# Minibinder variants against a putative transcriptional regulator from Burkholderiales

Target sequence, possibly a single domain of the regulator: MSTTTIRLEDDMKARVSEAAARAGKTSHAFIRDAIAESVEQAEFDAEMDRICEERWAEFLKTGEAIPFDEVKTYLDAKVAGKPAVRPKPRKILE

Starting minibinder: GEEEEEEKAYSEFLEELREEIMQSPAFKKRVRKAKEEAPEGEDPAEVEERAAQKAMRKVMGLLAKKAKEAGILVVYPVFSFLLAQ

This is the structural model for those sequences.
């Protein structure tokens, strides 16, 4: 186990103390938990980004696409509960 | 026909995506934590399924963002997923 020191502005330090008290935690526990949660979220986001990049690259190999404006128009209609015709992919990316 | 083949390709895409997410170390850690925090009596398989659906929606949202930045949407499986939202 090692220690890392972080400087906090006086305003932020006070806000952390108050928030920790509301949560029934010491300031130390509150900070530790917040850091752990932030790191875990960042790791999850990075893996989802990697999966996205892999799928995007694979999609580009097919060369099939739908213009984004057509997709947006369709999705906006579906969200509004209106009937809409699903656009079809076509070869547009040699 | 052609619409039936597109739905089959979409289903296959979703299954492949789901499996890749399920194998991700960070996803496994997130699911384990969610199961530990779940209300007593909740089915662990249902907790995992909800987590998988959320992760799939996140990846599909990232793909939609890339499509918006590129000015096109690449491949109908991404498009069909956005429709389900």

All structures and binding outcomes here are computational predictions, and none has been measured.

## 1. K68L/Y76L

The double substitution K68L/Y76L is predicted to be neutral and is not kept. Binder position 68, in helix 3, makes no stable target contact as either lysine or leucine. In helix 4, Y76 rests against target P89, a contact that leucine gives up. Neither original side chain appears to contribute much in this pose.

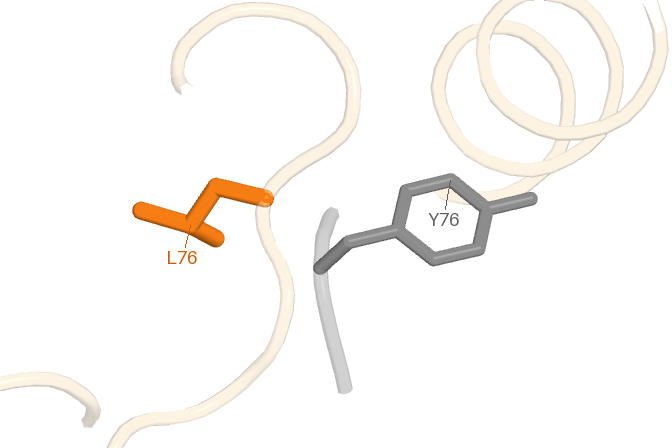
Y76L, with the old binder overlaid on the new pose, the old side chain gray and the new one orange; target residues, blue in other close-ups, are too distant to draw. Each close-up shows one of several predicted models, with close polar atoms joined by dashes; the description keeps to bonds found in a majority of the models.

## 2. K66P

Predicted affinity falls sharply with K66P, so lysine stays. From helix 3, K66 lies against target C52, E53 and W56 and forms a salt bridge with E53. The variant cannot be placed reliably on the target. Proline removes the charge and probably also distorts the helix, since it cannot donate a backbone hydrogen bond.

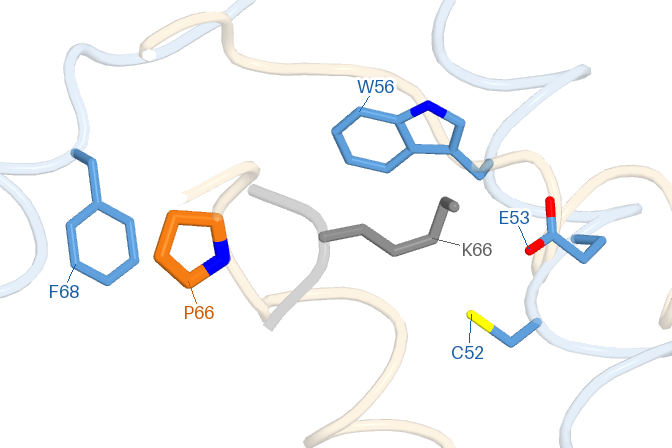
K66P overlaid on the earlier design's pose, with target C52, E53, W56 and F68.

## 3. L63F

L63F leaves predicted affinity essentially unchanged and is not adopted. In helix 3, phenylalanine retains leucine's contacts with target C52, R55 and W56 and also reaches F59. Elsewhere, binder S24 trades its hydrogen bond to target E47 for a packing contact. The site seems to accommodate a larger hydrophobic side chain without rewarding it.

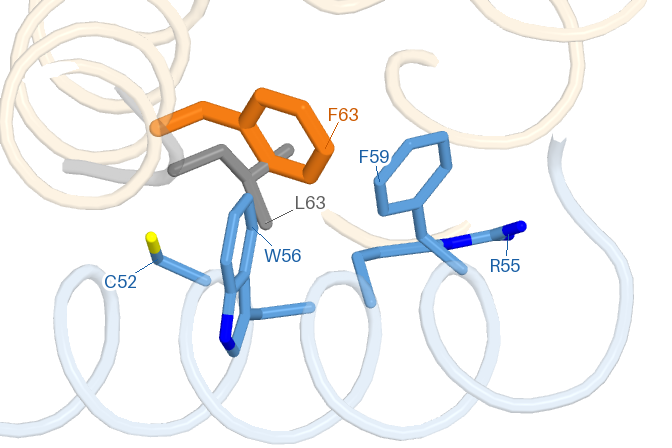
L63F beside target C52, R55, W56 and F59.

## 4. V75I

The V75I variant is predicted to bind about as well as the starting design, which remains the best design so far. Valine in this binder loop contacts target F59, whereas isoleucine only grazes target A65. The contact with F59 therefore appears dispensable in this setting.

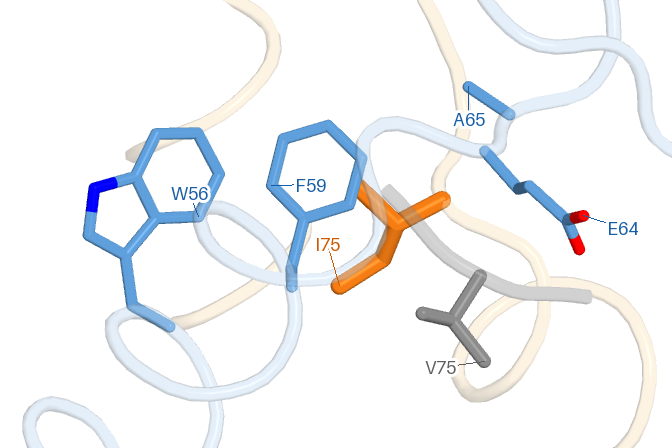
V75I, with the old binder overlaid on the new pose, near target W56, F59, E64 and A65.

## 5. E6D/V74P

Predicted affinity rises with E6D/V74P, and both substitutions are carried forward. The binder settles into a different pose. In helix 1, E6 only skims target R86, K88 and P89, while D6 rests against target V79. In the loop after helix 3, V74 has marginal contact with target E64 and A65, while P74 makes a backbone-to-backbone hydrogen bond with target F68.

Proline may stiffen the loop in a shape that suits the target, but the effects of the two substitutions cannot be separated.

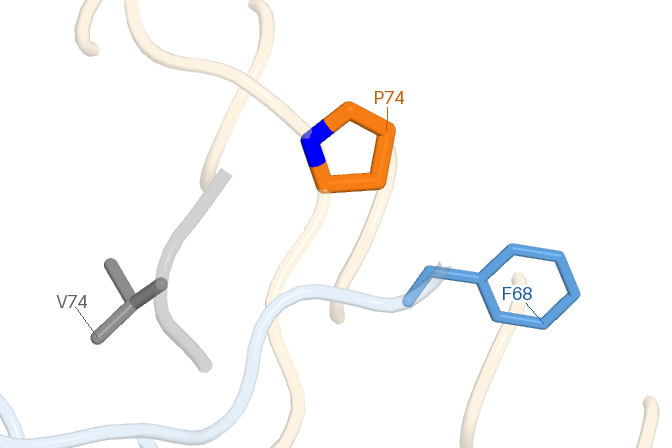
V74P beside target F68, with the old binder overlaid on the new pose.

## 6. L73V

The L73V variant is predicted to bind better and becomes the best design so far. Leucine in this loop contacts target P67. With valine the pose moves again, and the residue forms a main-chain hydrogen bond with target I66 while nestling against F68 and V71. Binder E2 and D6 also gain salt bridges to target R86.

Beta-branched valine favors an extended backbone, which may help the loop pair with the target chain, although the benefit could come from the wider rearrangement.

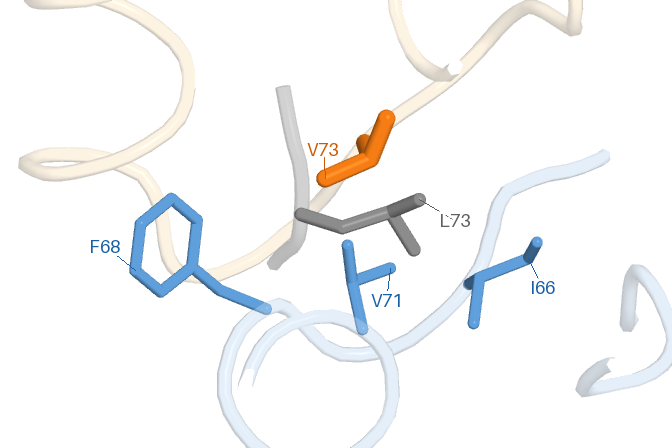
L73V with target I66, F68 and V71, the old binder overlaid on the new pose.

## 7. P74Q

P74Q is strongly disfavored by the calculation, and proline is retained. In the current pose, this loop proline sits against target W56 and F59; glutamine keeps only F59. Among other changes, binder F13 loses target F59 and binder L62 loses target M48. A flexible, polar side chain is probably a poor replacement for a rigid, nonpolar ring on this aromatic surface.

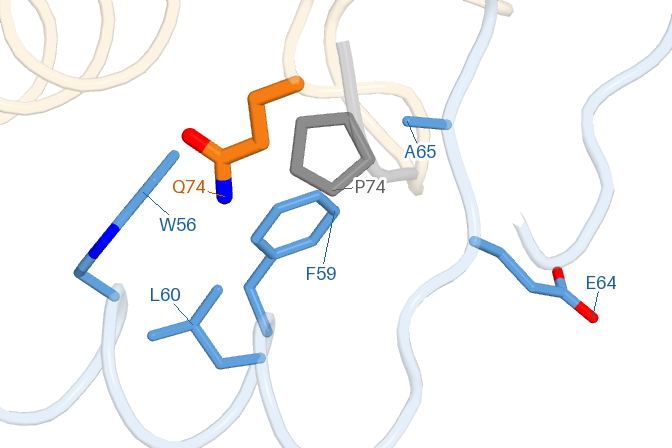
P74Q with target W56, F59, L60, E64 and A65.

## 8. A67H

With A67H, predicted affinity is lower, so alanine stays. This helix 3 alanine touches both target W56 and F68, while histidine touches only W56. The contacts of binder F13 with target F59 and binder L62 with target M48 also disappear. The space by the two aromatic rings seems better suited to a methyl group than to a polar ring.

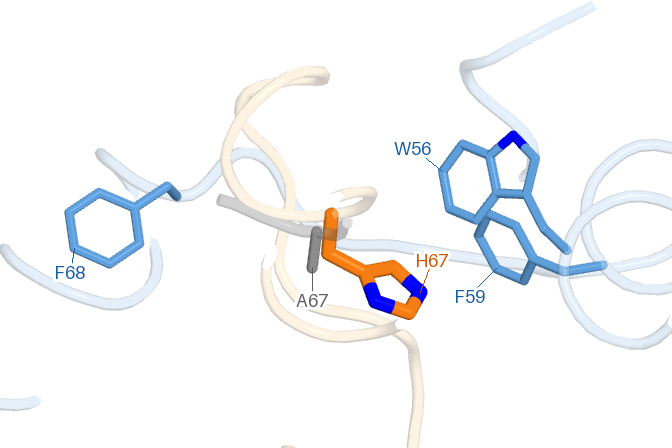
A67H next to target W56, F59 and F68.

## 9. L63Q

L63Q is predicted to be deleterious and is dropped. From helix 3, leucine now contacts target C52, W56 and F59, whereas glutamine reaches only C52. New contacts from binder F13 and L17 to target R55 do not appear to compensate. Together with the neutral L63F in the earlier pose, this suggests that hydrophobicity matters more here than exact shape.

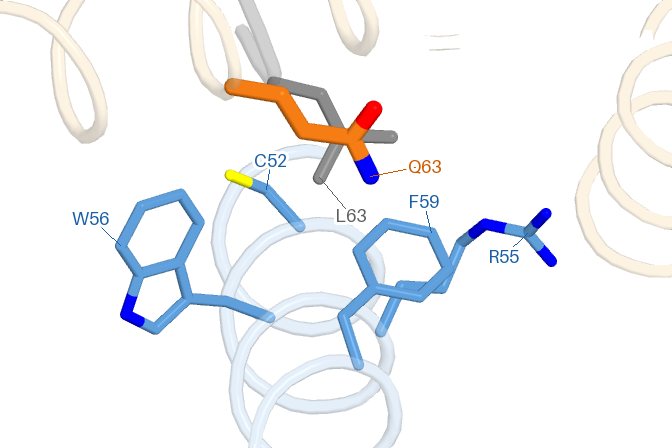
L63Q facing target C52, R55, W56 and F59.

## 10. E2D/L62R

Predicted affinity holds steady with E2D/L62R, and neither substitution is kept. In helix 1, aspartate preserves glutamate's salt bridge to target R86, so either acid seems to serve. In helix 3, arginine keeps leucine's contact with target C52 but loses M48. Binder K29 and K33 also rearrange their salt bridges, and small gains and losses may cancel.

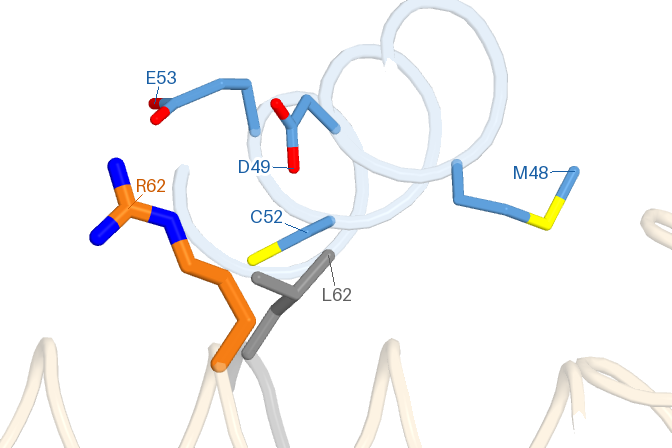
L62R with target M48, D49, C52 and E53.

## 11. E16K

The charge reversal E16K is favored by the calculation and joins the best design so far. In helix 1, E16 forms a salt bridge and a backbone hydrogen bond with target R55. Lysine loses both and lies against R55, bringing two positive charges together.

That local change does not explain the gain. Adjustments elsewhere may contribute: binder E20 moves its packing from target I51 to R55, binder A26 gains a backbone hydrogen bond to target E47, and binder Y76 reaches target I66.

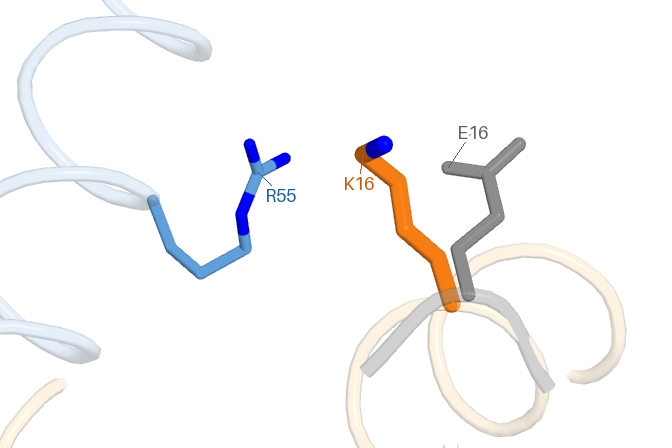
E16K beside target R55.

## 12. Y76P

The Y76P variant is predicted to bind worse and is set aside. Y76 in helix 4 now contacts target I66, V71, Y74 and R86, while proline merely brushes target F59. Losing the large ring probably costs this packing, and proline may also alter the backbone. Leucine is tolerated here in variant 1, but in a pose where the tyrosine meets only target P89.

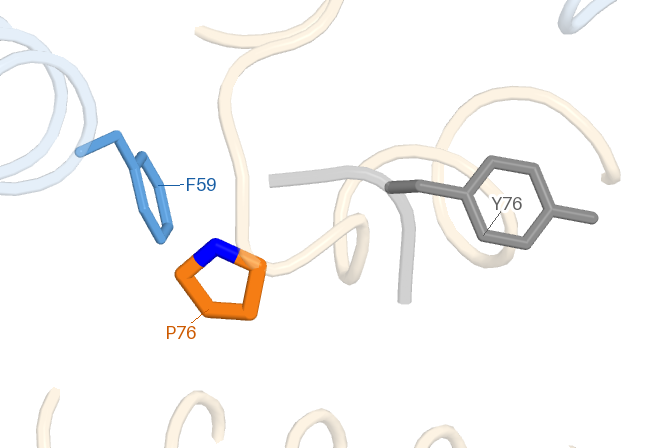
Y76P near target F59, with the old binder overlaid on the new pose.

## 13. K29R

K29R makes no appreciable difference to predicted affinity, so lysine remains. K29 in helix 2 is only just in reach of target E40 and E43. Arginine forms a salt bridge with E43, and binder R30 replaces K33 as the partner of target E40. Binder A26, however, loses its contact with target F44 and its hydrogen bond to E47, which may offset the new bridge.

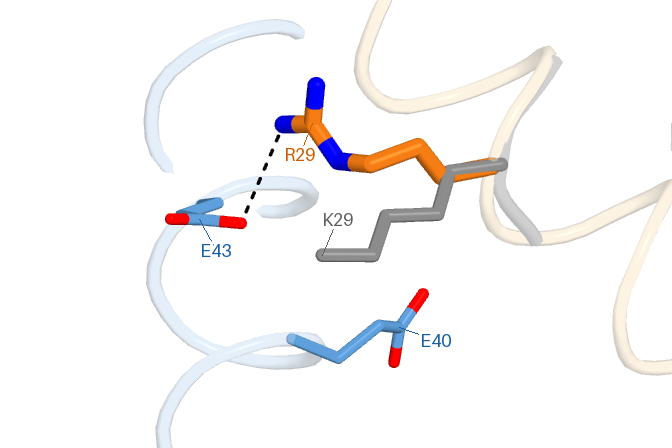
K29R with target E40 and E43.

## 14. K58Y

Predicted affinity is much lower with K58Y, which is discarded. The helix 3 lysine lies along target D45 and M48 and forms a salt bridge with D45. Tyrosine retains only M48, and farther away binder Y76 loses target V71 and Y74. Lysine probably fits because it offers both an aliphatic stem for the methionine and a positive tip for the aspartate.

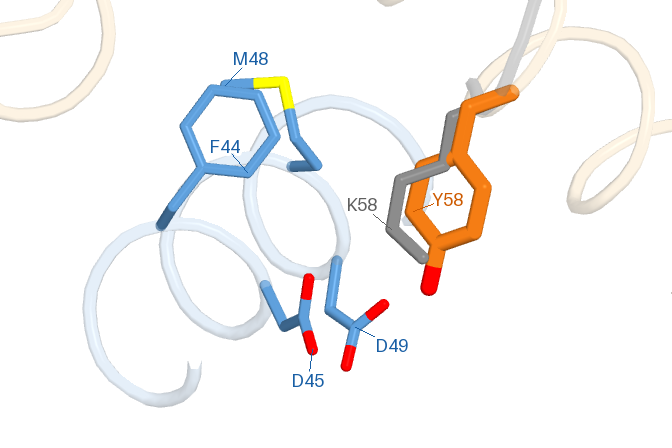
K58Y among target F44, D45, M48 and D49.

## 15. I72V

I72V is predicted to be neutral, leaving the best design so far unchanged. Both side chains contact target W56 and A65 from the loop after helix 3. The smaller beta-branched residue appears sufficient, with isoleucine's extra carbon adding little.

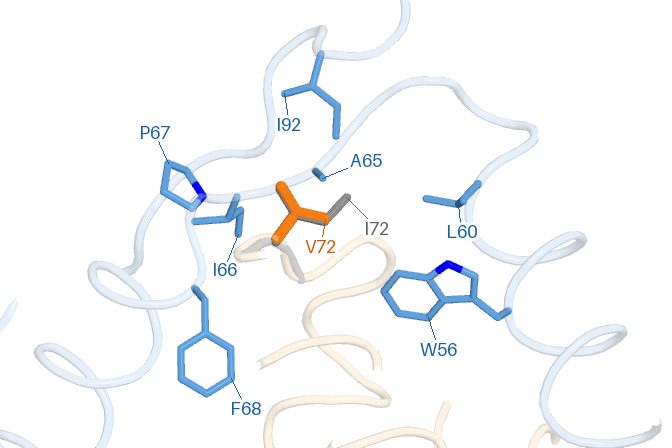
I72V with target W56, L60, A65, I66, P67, F68 and I92.

## 16. P25K

The calculation neither favors nor disfavors P25K, and it is not carried forward. At the start of helix 2, proline has only a glancing contact with target E47, and lysine has no persistent partner. Neighboring binder residues S24 and A26 lose their hydrogen bonds to E47, suggesting that these bonds are not decisive.

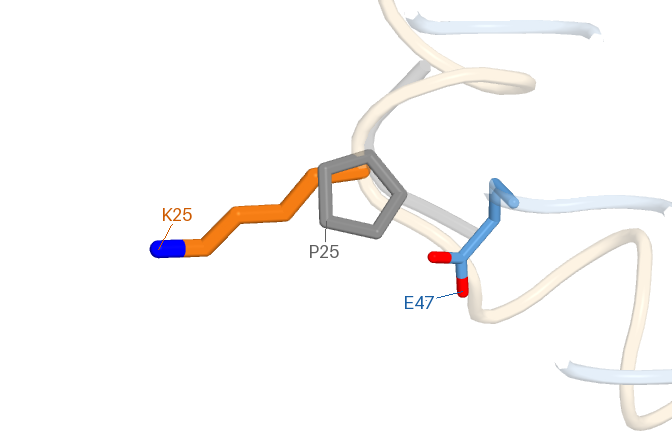
P25K near target E47.

## 17. F13W

Predicted affinity falls with F13W, so phenylalanine is kept. F13 in helix 1 rests on target F59, and tryptophan keeps that contact while adding target R55. Binder K16 gains a backbone hydrogen bond to R55, and binder E20 shifts its packing from R55 to target I51. The contacts offer no clear explanation for the decline.

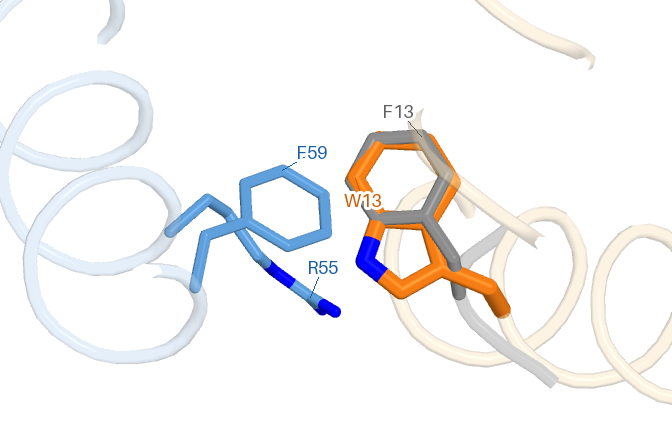
F13W beside target R55 and F59.

## 18. K68F

K68F is predicted to be strongly deleterious and is not retained. Binder K68 in helix 3 now leans against target F68, while the substituted phenylalanine finds no lasting contact. Binder F13 and L63 both lose target F59, and binder V75 gains a backbone pairing with target E64.

The ring may disturb how the binder is seated. The tolerance of leucine in variant 1 belongs to the earlier pose, where this position has no stable partner.

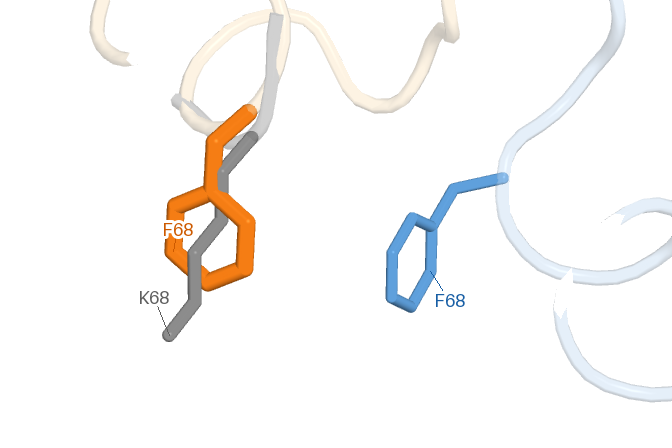
Binder substitution K68F and the target's own F68.

## 19. A26V

A26V is disfavored by the calculation, and alanine stays. In helix 2, A26 fits against target F44 and E47 and makes a backbone hydrogen bond to E47. Valine contacts target E43 and E47 without that bond, and both it and binder F27 lose target F44. The branched side chain probably lifts this part of the helix off the aromatic ring.

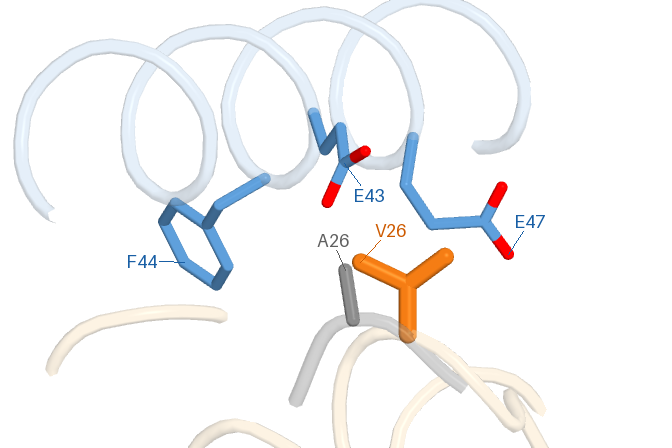
A26V with target E43, F44 and E47.

## The final design and what the target favors

The best design overall carries E6D/E16K/L73V/V74P. It is predicted to bind far better than the starting design, and its interface is modelled with confidence.

Final sequence: GEEEEDEKAYSEFLEKLREEIMQSPAFKKRVRKAKEEAPEGEDPAEVEERAAQKAMRKVMGLLAKKAKEAGIVPVYPVFSFLLAQ

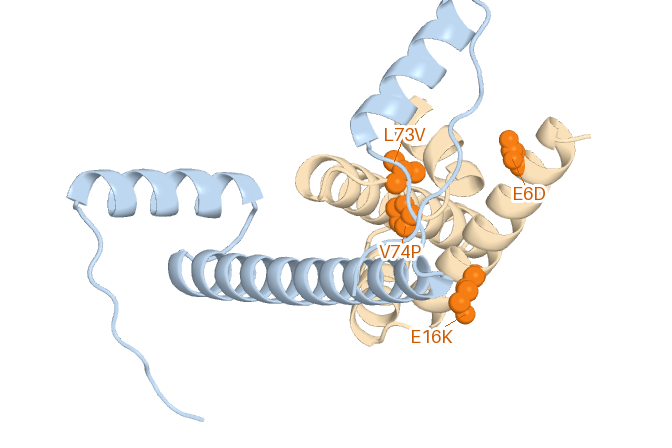
The final complex, with the target pale blue, the binder pale orange and side chains that differ from the start as orange spheres.

The predictions favor nonpolar coverage of target C52, W56, F59 and F68. On the binder, that means a hydrophobic residue at 63, a small one at 67, isoleucine or valine at 72, and proline at 74. Valine is favored at 73, where its backbone pairs with target I66, and tyrosine at 76 extends the packing to target V71 and Y74. Phenylalanine is preferred to tryptophan at binder position 13, and alanine to valine at 26, beside target F44.

Around this core, the calculation favors binder lysines at 58 and 66, opposite target D45 and E53, and at 68, against target F68. Acidic binder residues at 2 and 6 pair with target R86. Lysine is preferred to glutamate at 16 despite the nearby target R55, so charge pairing alone is an incomplete guide.

The predictions argue against proline at binder positions 66 and 76, glutamine at 63 and 74, aromatic replacements for K58 and K68, and extra bulk at 13, 26 and 67.